# Substitutions in an antibody against an algal ACB domain

The starting design is an antibody Fv that sits against a loop and neighboring helices of its target, an ACB domain-containing protein from Bangiophyceae. All structures and binding outcomes here are predictions from computer models, not measurements.

Target sequence: MSLEQTFNKAAEEVKKLSSASNEDKLELYGYFKQAKEGDCSTQKPGGLFNQKEKAKWNAWNSKKGTSKEDAQRKYIEKVDQLCGTQFLQNVS

Starting design: VH: DVQLQESGPSLVKPSQTLSLTCSVTGDLIRDNFWSWIRKFPGNRLEYMGYVYSRNLKDYNPSLKSRISITRDTSKNQYYLDLNSVTTEDTATYYCANLPRAYWGQGTLVTVSA VL: DIVLTQSPATLSVTPGNSVSLSCRASQSVGRQLHWYQQKSHESPRLLIKYASTRHSGIPSRFRGRGRGTRFRLSINSVETEDFGMYFCQQVGKDPATFGGGTKLEIK

The two are predicted to dock like this:
């Protein structure tokens, strides 16, 4: 399968995961956004207690400089780690 | 139980840098927002800023370029550096995670010649 | 910066009576306002978050209300352990700011 096809399958599989830590959810979110949209283009969210949105922004922004292809690979790798799958090895 | 403890000098001379450490036990500082707040004589509280990561921190504009808040995840500590202090910086300094309502006991720092 | 004006500056009360503390914001902060208690030689204690939600472990005699620019903290049947400073804090607009405080003291 292509990298993009595998990425899409991994994204569907991770939706079945019944639990994940907030740290793992943020890592997945960051690589997903980097893979889909490239480098973070938004400004840091305001509001001191708006910590969920700030953490999500940071998870994406911290991936600046990662190519969309590498972000897809990192996303797939994280899904494999969390779900016990082997999607990454199926990429040709 | 999460505990925060401030440490550092209790006396700093004018023009020097005030440096404080917050030691956190019972939780990891990674992936959390860590703030400094100070209380002046006369009971006025001032929010100073926070750190979450190298790329996600923010400071009260009133402190401008004098303030730096940093962290060391390997030591589970975060830090306050306040440059070019004057007697007006005399206050009790608190480290805190505000949304989770964790506060240190506070440390009085006096700026005096 | 958003200025929070607390009134009265000092409030004297006999234990068992009820009180109401005021916090007024210079601009709307929606419901992004929190209340803290600080007793002598202690760190601030979060009482009420988002104008009206009690923090875990806070007695029901503490109640918050308000939205926009006008907020109140009520304490029904004040107990001797309630004396101290009370601060409001807005977190809706950066930088976060505190009010000047109300001292609650025994009459």
């Amino acid at each position: 399968m292509s990298l993009e096809q595998t990425f899409n399958k991994a994204a569907e599989e991770v939706k079945k995961l019944s639990s994940a830590s907030n740290e793992d959810k943020l890592e997945l979110y960051g690589y997903f956004k980097q893979a889909k949209e490239g480098d973070c283009s938004t400004q840091k969210p305001g509001g001191l207690f708006n910590q969920k949105e700030k953490a999500k922004w940071n998870a994406w922004n911290s991936k600046k400089g990662t190519s969309k292809e590498d972000a897809q690979r990192k996303y797939i790798e994280k899904v494999d780690q969390l779900c016990g799958t082997q999607f990454l090895q199926n990429v040709s | 139980d999460v505990q925060l403890q401030e440490s550092g000098p209790s006396l700093v001379k004018p023009s020097q840098t005030l440096s404080l450490t917050c030691s956190v036990t019972g939780d990891l500082i990674r992936d959390n927002f860590w703030s400094w707040i100070r209380k002046f004589p006369g009971n006025r509280l001032e929010y100073m800023g926070y750190v979450y990561s190298r790329n996600l921190k923010d400071y009260n504009p009133s402190l401008k370029s004098r303030i730096s808040i940093t962290r060391d995840t390997s030591k589970n500590q975060y830090y306050l550096d306040l440059n070019s202090v004057t007697t007006e910086d005399t206050a009790t300094y608190y480290c805190a995670n505000l949304p989770r309502a964790y506060w240190g006991q506070g440390t009085l720092v006096t700026v005096s010649a | 910066d958003i200025v929070l004006t607390q009134s009265p500056a000092t409030l004297s009360v006999t234990p068992g009576n009820s009180v109401s503390l005021s916090c007024r914001a210079s601009q709307s902060v929606g419901r992004q306002l929190h209340w803290y208690q600080q007793k002598s030689h202690e760190s601030p204690r979060l009482l009420i978050k988002y104008a009206s939600t009690r923090h875990s472990g806070i007695p029901s005699r503490f109640r918050g209300r308000g939205r926009g620019t006008r907020f109140r903290l009520s304490i029904n049947s004040v107990e001797t352990e309630d004396f101290g400073m009370y601060f409001c804090q807005q977190v809706g607009k950066d930088p976060a700011t505190f009010g000047g405080g109300t001292k609650l003291e025994i009459k």

Numbering runs sequentially along each chain. Target loop residues Leu48 and Phe49 nestle between the antibody chains, among heavy-chain Tyr47, Leu98 and Pro99 and light-chain His34, Tyr50, Val91 and Ala96. Heavy-chain CDR-H2 lies along the target helix carrying Lys54, Ala55 and Asn58, while heavy-chain Arg30 forms a salt bridge with target Glu23.

Each trial modifies the parent, the best design so far. Only an improvement replaces it.

## Heavy-chain Tyr50Glu / light-chain His34Tyr

Is Tyr50Glu/His34Tyr likely to gain or lose affinity? Likely neither, so the parent stays.

In the parent, heavy-chain Tyr50 rests against target Lys54 and light-chain His34 against target Phe49. Glutamate could complement the lysine, but the variant cannot be placed reliably, so its contacts are unknown.

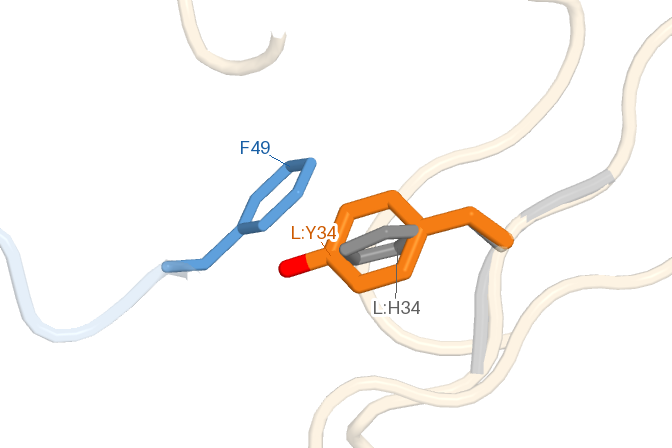
Light-chain His34Tyr is overlaid on the parent's pose near target Phe49, with the old side chain gray, the new one orange and target residues blue. Here and below, any dashes link polar atoms that lie close in one sampled model; the discussion ignores those that don't recur across predictions.

## Heavy-chain Tyr50Phe / light-chain Asp94Asn

After Tyr50Phe/Asp94Asn, is the antibody predicted to attach better? No, less well.

Heavy-chain Tyr50 loses its hydroxyl, and light-chain Asp94, which only grazes target Gly46, Gly47 and Leu48, loses its charge. With no dependable pose, neither conservative substitution can be singled out.

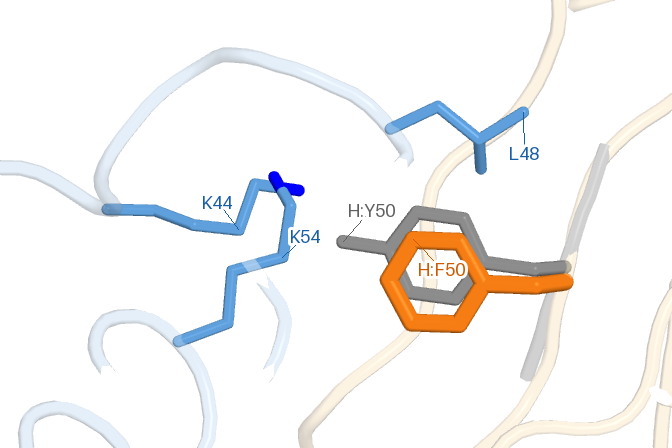
Heavy-chain Tyr50Phe is overlaid on the parent's pose near target Lys44, Leu48 and Lys54.

## Heavy-chain Arg30Ala/Pro99Asp

What is the expected outcome of Arg30Ala/Pro99Asp? Probably diminished binding.

Alanine cannot keep the salt bridge to target Glu23, and aspartate brings a negative charge where proline meets target Phe49 and Gln51. Either could hurt, though the variant's placement is uncertain.

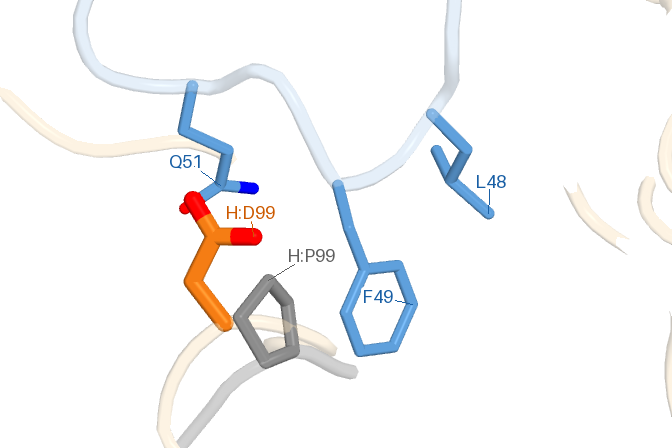
Heavy-chain Pro99Asp is overlaid on the parent's pose near target Leu48, Phe49 and Gln51.

## Heavy-chain Leu56Tyr / light-chain Ala96Glu

Is Leu56Tyr/Ala96Glu likely to gain or lose affinity? Likely to lose it.

Heavy-chain Leu56 lies against target Lys44, Lys54, Trp57 and Asn58, and light-chain Ala96 against target Leu48. No clear pose emerges, but burying glutamate beside a leucine is a plausible cost.

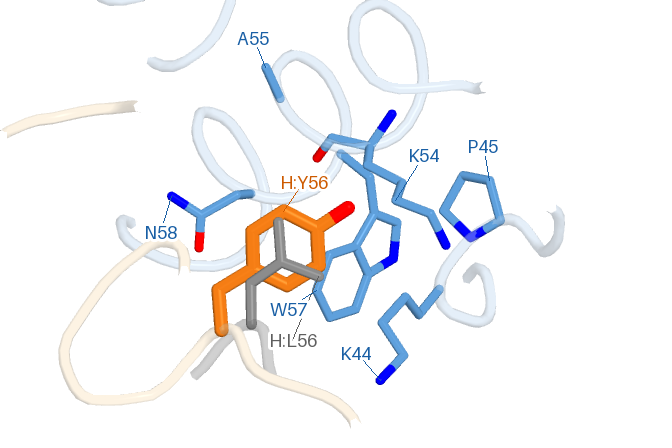
Heavy-chain Leu56Tyr is overlaid on the parent's pose near target Lys44, Lys54, Trp57 and Asn58.

## Heavy-chain Tyr50Leu/Asp58Glu

Is Tyr50Leu/Asp58Glu predicted to attach better? No, about as before, and the parent stays.

The longer Glu58 forms salt bridges with target Lys44 and Lys54, where aspartate only brushed Lys44. However, Leu50 gives up the packing on target Lys54, and light-chain Val91 loses its backbone hydrogen bond with target Leu48. Gains and losses may cancel.

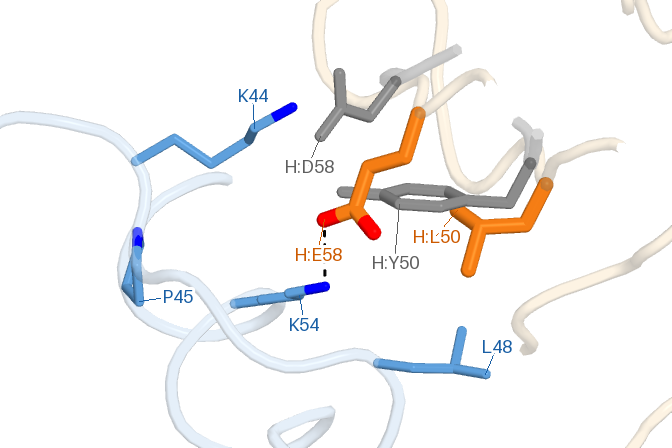
Heavy-chain Tyr50Leu/Asp58Glu is shown with target Lys44, Leu48 and Lys54.

## Heavy-chain Ser53Leu/Pro99Lys

What is the expected outcome of Ser53Leu/Pro99Lys? Probably improved binding, making this the parent.

The antibody shifts. Position 53 trades a hydrogen bond to target Asn58 for packing on target Asn22 and Glu23, while Lys99 keeps proline's contact with target Phe49 but not Gln51. Heavy-chain Asp31 gains a hydrogen bond to target Asn22, and heavy-chain Arg30 loses its salt bridge. The new seating may matter more than either side chain.

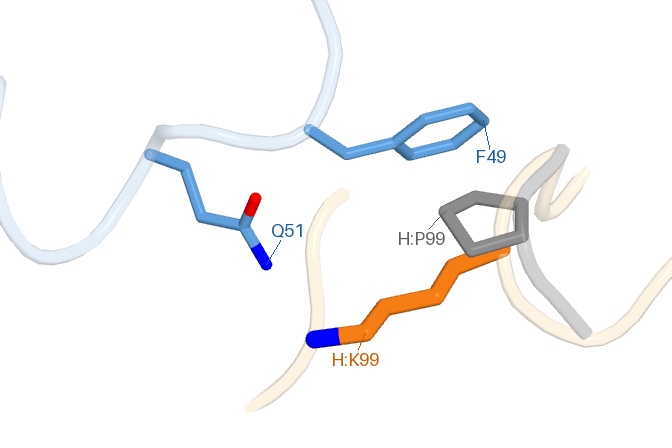
Heavy-chain Pro99Lys is shown near target Phe49 and Gln51, with the old binder overlaid on the new pose.

## Heavy-chain Leu98Glu/Lys99Tyr

Is Leu98Glu/Lys99Tyr likely to gain or lose affinity? Likely to lose a great deal.

Both original CDR-H3 residues touch target Phe49. The variant has no reliable pose, but glutamate is probably a poor replacement for leucine against that nonpolar ring.

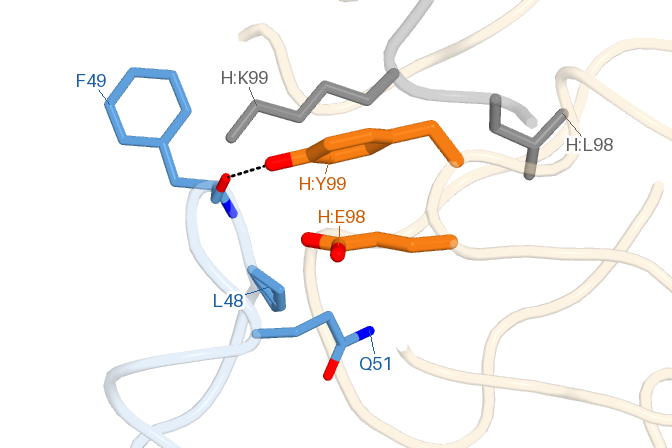
Heavy-chain Leu98Glu/Lys99Tyr is shown with target Leu48, Phe49 and Gln51.

## Heavy-chain Leu56Ile/Leu98Val

Is Leu56Ile/Leu98Val predicted to attach better? No, less well.

Ile56 keeps target Ala55 but loses Lys54, while Val98 adds target Leu48 to Phe49. Heavy-chain Phe33 and Tyr52 lose target Phe49 and Gln51, respectively. Both replacements branch close to the backbone, which may disturb neighboring packing.

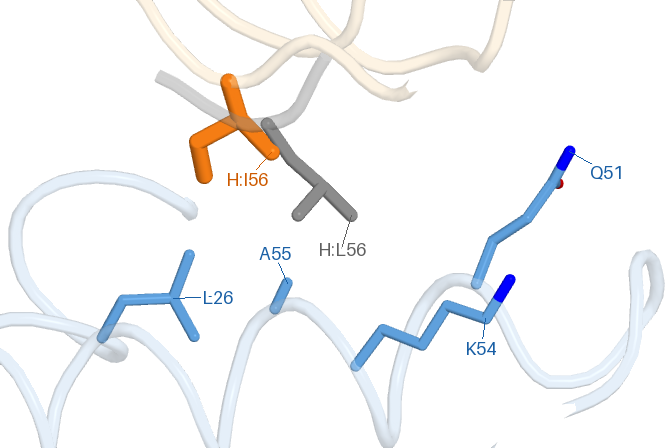
Heavy-chain Leu56Ile is shown with target Leu26, Gln51, Lys54 and Ala55.

## Heavy-chain Asp31Gly/Tyr52His / light-chain Val91Leu

What is the expected outcome of Asp31Gly/Tyr52His/Val91Leu? Probably much weaker binding.

Three contact sites change together: heavy-chain Asp31 bonds to target Asn22, heavy-chain Tyr52 covers target Gln51 and Ala55, and light-chain Val91 holds target Leu48 and Phe49. Without a trustworthy pose, the loss cannot be apportioned.

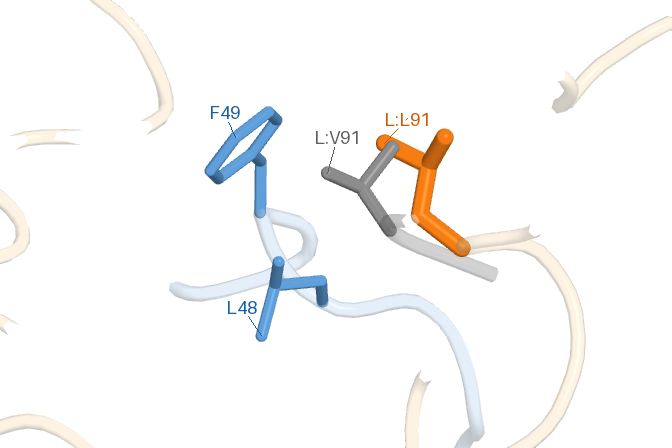
Light-chain Val91Leu is shown with target Leu48 and Phe49.

## Heavy-chain Arg54Leu/Leu56Tyr/Lys57Thr

Is Arg54Leu/Leu56Tyr/Lys57Thr likely to gain or lose affinity? Likely to gain, and it becomes the parent.

Leu54 keeps the backbone hydrogen bond to target Glu23 and adds packing on Glu23, Leu26 and Glu27. Tyr56 retains target Lys54 and Ala55, reaches Asn58 and hydrogen-bonds to Lys44. Position 57 makes no lasting contact before or after. Broader helix coverage probably helps, and tyrosine's fit here casts suspicion on light-chain Ala96Glu in the earlier trial.

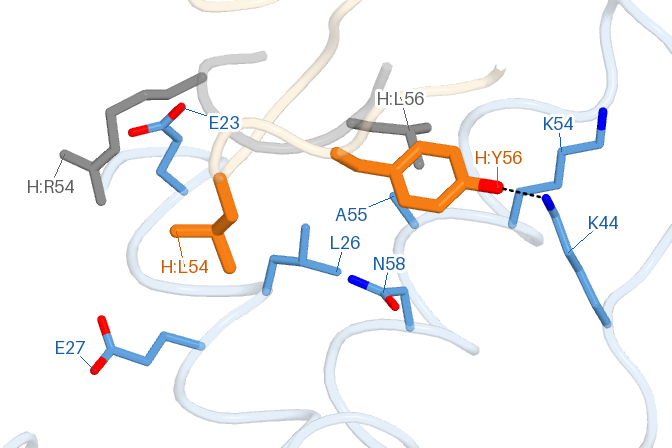
Heavy-chain Arg54Leu/Leu56Tyr is shown with target Glu23, Leu26, Glu27, Lys44, Lys54, Ala55 and Asn58.

## Heavy-chain Tyr56Arg / light-chain Val91Leu

Is Tyr56Arg/Val91Leu predicted to attach better? No, far less well.

Heavy-chain Arg56 keeps none of tyrosine's contacts, perhaps repelled by the target's lysines. Light-chain Leu91 holds target Leu48 but loses Phe49. The pose shifts, and new hydrogen bonds from heavy-chain Tyr50 apparently cannot compensate.

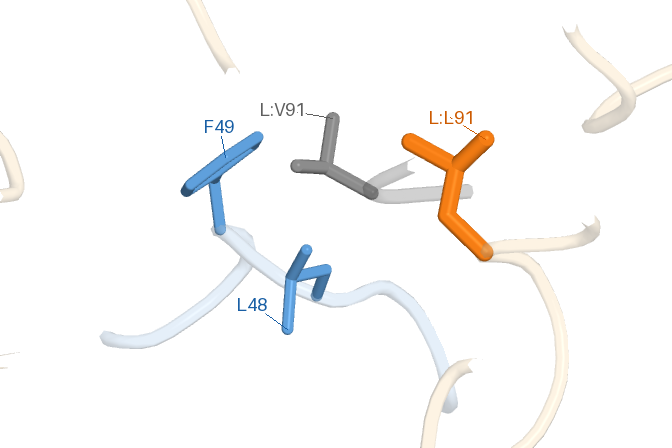
Light-chain Val91Leu is shown beside target Leu48 and Phe49.

## Heavy-chain Leu54Ile / light-chain Asp94Ser

What is the expected outcome of Leu54Ile/Asp94Ser? Probably sharply diminished binding.

By now, light-chain Asp94 hydrogen-bonds to the backbone of target Gly47 and forms a salt bridge with target Lys54, which serine cannot replace. Heavy-chain Ile54 might also fit less well against target Leu26. The pose is too uncertain to confirm either explanation.

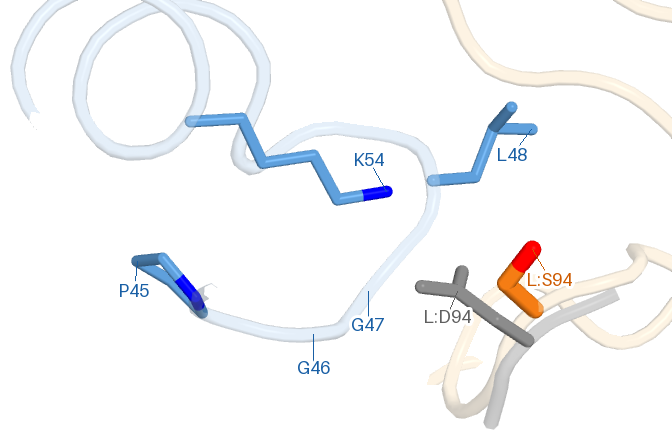
Light-chain Asp94Ser is overlaid on the parent's pose near target Gly46, Gly47 and Lys54.

## Heavy-chain Phe33Gln/Tyr52Gln/Leu98Phe

Is Phe33Gln/Tyr52Gln/Leu98Phe likely to gain or lose affinity? Likely to lose it.

Gln33 exchanges packing on target Phe49 for a hydrogen bond to the Leu48 backbone, and Phe98 adds target Leu48. Gln52 keeps target Ala55 but loses Gln51 and Lys52, while heavy-chain Tyr56 loses its bond to target Lys44. Thinner helix coverage may outweigh the gains at the loop.

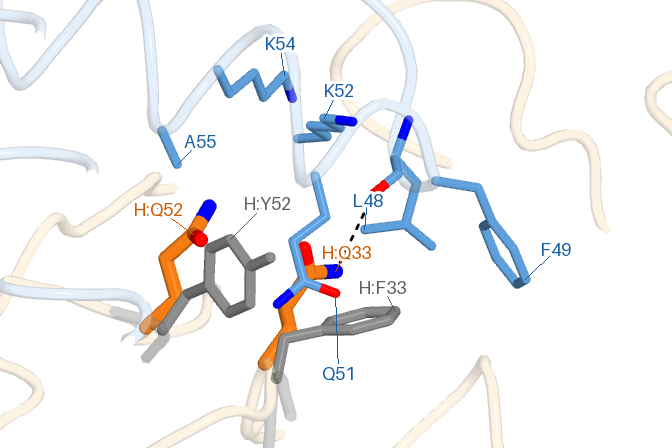
Heavy-chain Phe33Gln/Tyr52Gln is shown with target Leu48, Phe49, Gln51, Lys52 and Ala55.

## Heavy-chain Phe33Gly / light-chain Val91Ser

Is Phe33Gly/Val91Ser predicted to attach better? Yes, and it becomes the parent.

Heavy-chain Gly33 only skims target Gln51, where phenylalanine pressed on Phe49 and Gln51. Light-chain Ser91 preserves valine's backbone hydrogen bond with target Leu48 and its packing on Leu48 and Phe49. The contacts do not explain the gain, though smaller residues may relieve crowding.

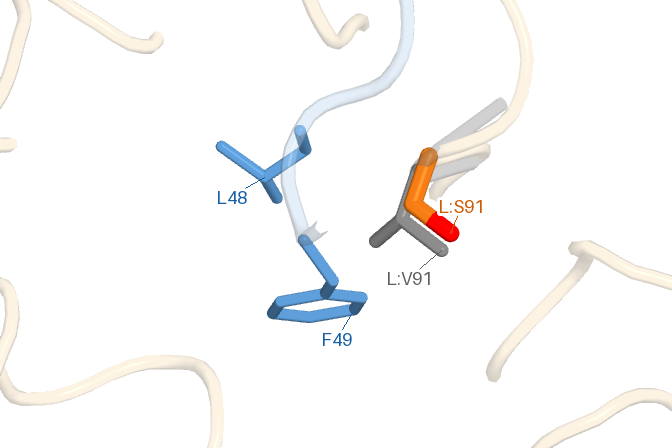
Light-chain Val91Ser is shown with target Leu48 and Phe49.

## Heavy-chain Asp31Asn / light-chain Asp94Thr

What is the expected outcome of Asp31Asn/Asp94Thr? Probably much weaker binding.

Heavy-chain Asn31 turns a faint contact with target Asn22 into a hydrogen bond. Light-chain Thr94, however, loses both the bond to target Gly47 and the salt bridge with Lys54. Every replacement of Asp94 has accompanied a predicted loss, suggesting its carboxylate matters, although none was tried alone.

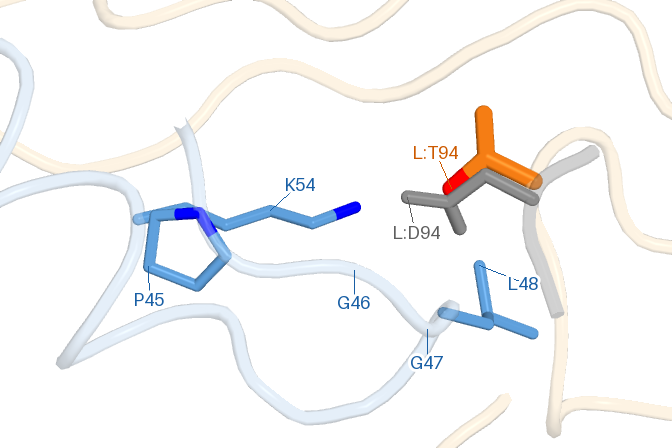
Light-chain Asp94Thr is shown with target Gly46, Gly47 and Lys54.

## Heavy-chain Tyr56Phe/Leu98Asp / light-chain Ser91Ile

Is Tyr56Phe/Leu98Asp/Ser91Ile likely to gain or lose affinity? Likely to lose it.

Heavy-chain Phe56 keeps its packing but cannot hydrogen-bond to target Lys44. Heavy-chain Asp98 abandons target Leu48 and Phe49, and heavy-chain Lys99 and light-chain His34 also lose Phe49. Light-chain Ile91 adds a backbone bond to Phe49, but that and other new loop contacts seem insufficient.

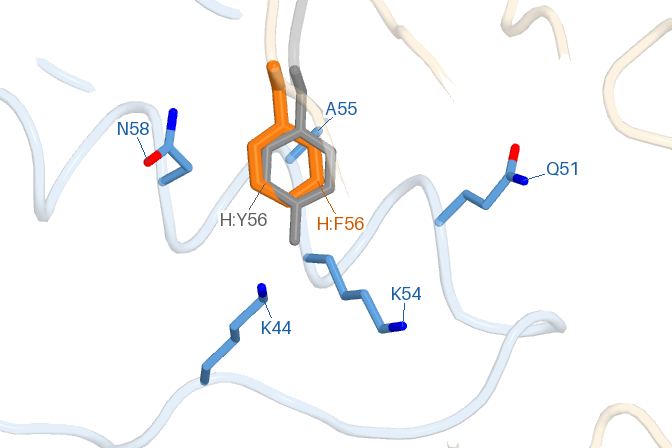
Heavy-chain Tyr56Phe is shown with target Lys44, Lys54, Ala55 and Asn58.

## Heavy-chain Tyr56Leu/Leu98Met

Is Tyr56Leu/Leu98Met predicted to attach better? No, less well.

Leu56 still meets target Lys54, Ala55 and Asn58 but lacks the hydrogen bond to Lys44. Met98 touches target Leu48 and Phe49, as leucine did. The missing ring and hydroxyl, or methionine's greater flexibility, could account for the decline.

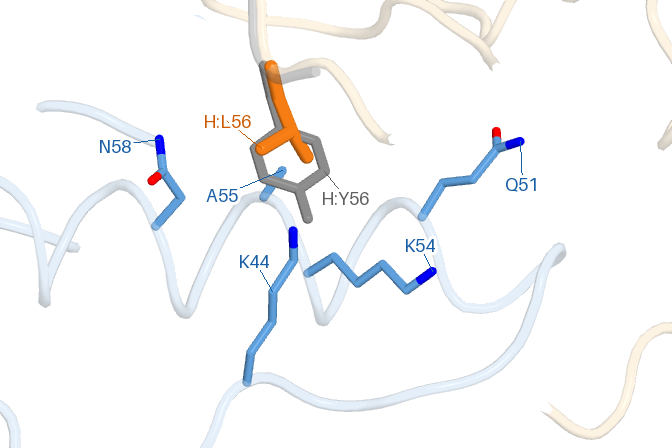
Heavy-chain Tyr56Leu is shown with target Lys44, Lys54, Ala55 and Asn58.

## Heavy-chain Asn55Gly / light-chain Ala96Ser

What is the expected outcome of Asn55Gly/Ala96Ser? Probably improved binding, so both are kept.

Heavy-chain position 55 has no stable target contact either way, and light-chain Ser96 touches target Leu48 as alanine did. Heavy-chain Tyr56, however, leaves target Lys44 and Lys54 for Leu26 and Ala59. Glycine may let CDR-H2 settle differently, and the Lys44 hydrogen bond appears dispensable.

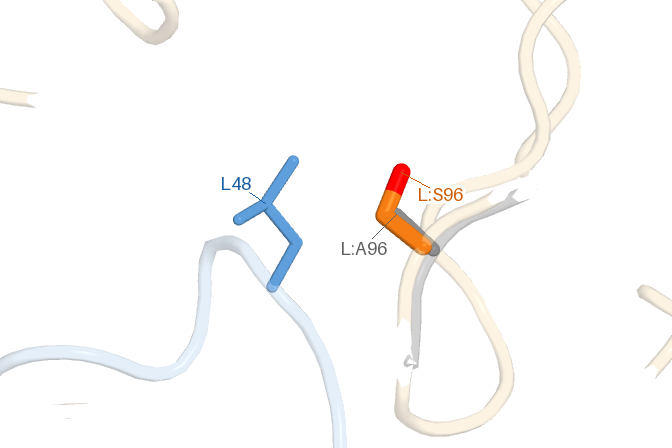
Light-chain Ala96Ser is shown with target Leu48.

## What the target wants from a binder

That variant is the best overall, with a confidently modelled interface and predicted binding far better than the starting design's. It carries heavy-chain Phe33Gly/Ser53Leu/Arg54Leu/Asn55Gly/Leu56Tyr/Lys57Thr/Pro99Lys and light-chain Val91Ser/Ala96Ser.

Final design: VH: DVQLQESGPSLVKPSQTLSLTCSVTGDLIRDNGWSWIRKFPGNRLEYMGYVYLLGYTDYNPSLKSRISITRDTSKNQYYLDLNSVTTEDTATYYCANLKRAYWGQGTLVTVSA VL: DIVLTQSPATLSVTPGNSVSLSCRASQSVGRQLHWYQQKSHESPRLLIKYASTRHSGIPSRFRGRGRGTRFRLSINSVETEDFGMYFCQQSGKDPSTFGGGTKLEIK

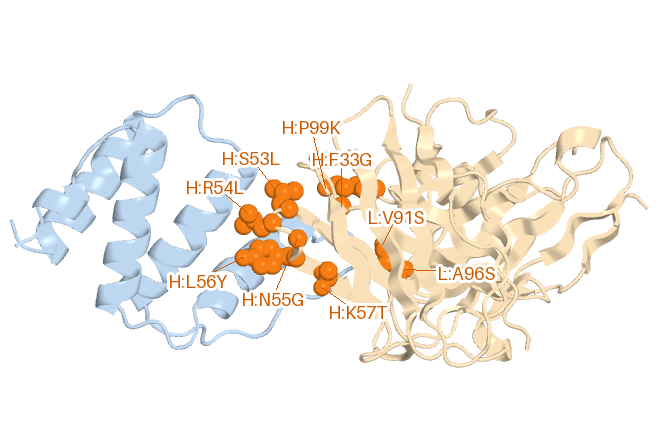
The final complex shows the target in pale blue, the antibody in pale orange and side chains differing from the start as orange spheres.

Because substitutions came in groups, preferences at single positions remain inferences. Around target Leu48 and Phe49, the predictions favor a pocket that is not overfilled: heavy-chain Tyr47, Tyr50, Leu98 and Lys99, light-chain His34, and small residues at heavy-chain 33 and light-chain 91 and 96. Position 91 also supplies a backbone hydrogen bond.

Along the helices, they favor heavy-chain leucines at 53 and 54 against target Asn22 to Glu27, and tyrosines at 52 and 56 flanking target Ala55. Complementary charges complete the interface: light-chain Asp94 pairs with target Lys54, heavy-chain Asp58 with target Lys44 and Lys54, and heavy-chain Arg71 with target Glu23.

The predictions argue against acidic residues at heavy-chain 98 or 99 or light-chain 96, leucine or isoleucine at light-chain 91, arginine at heavy-chain 56, and replacing heavy-chain Tyr52, heavy-chain Leu98 or light-chain Asp94.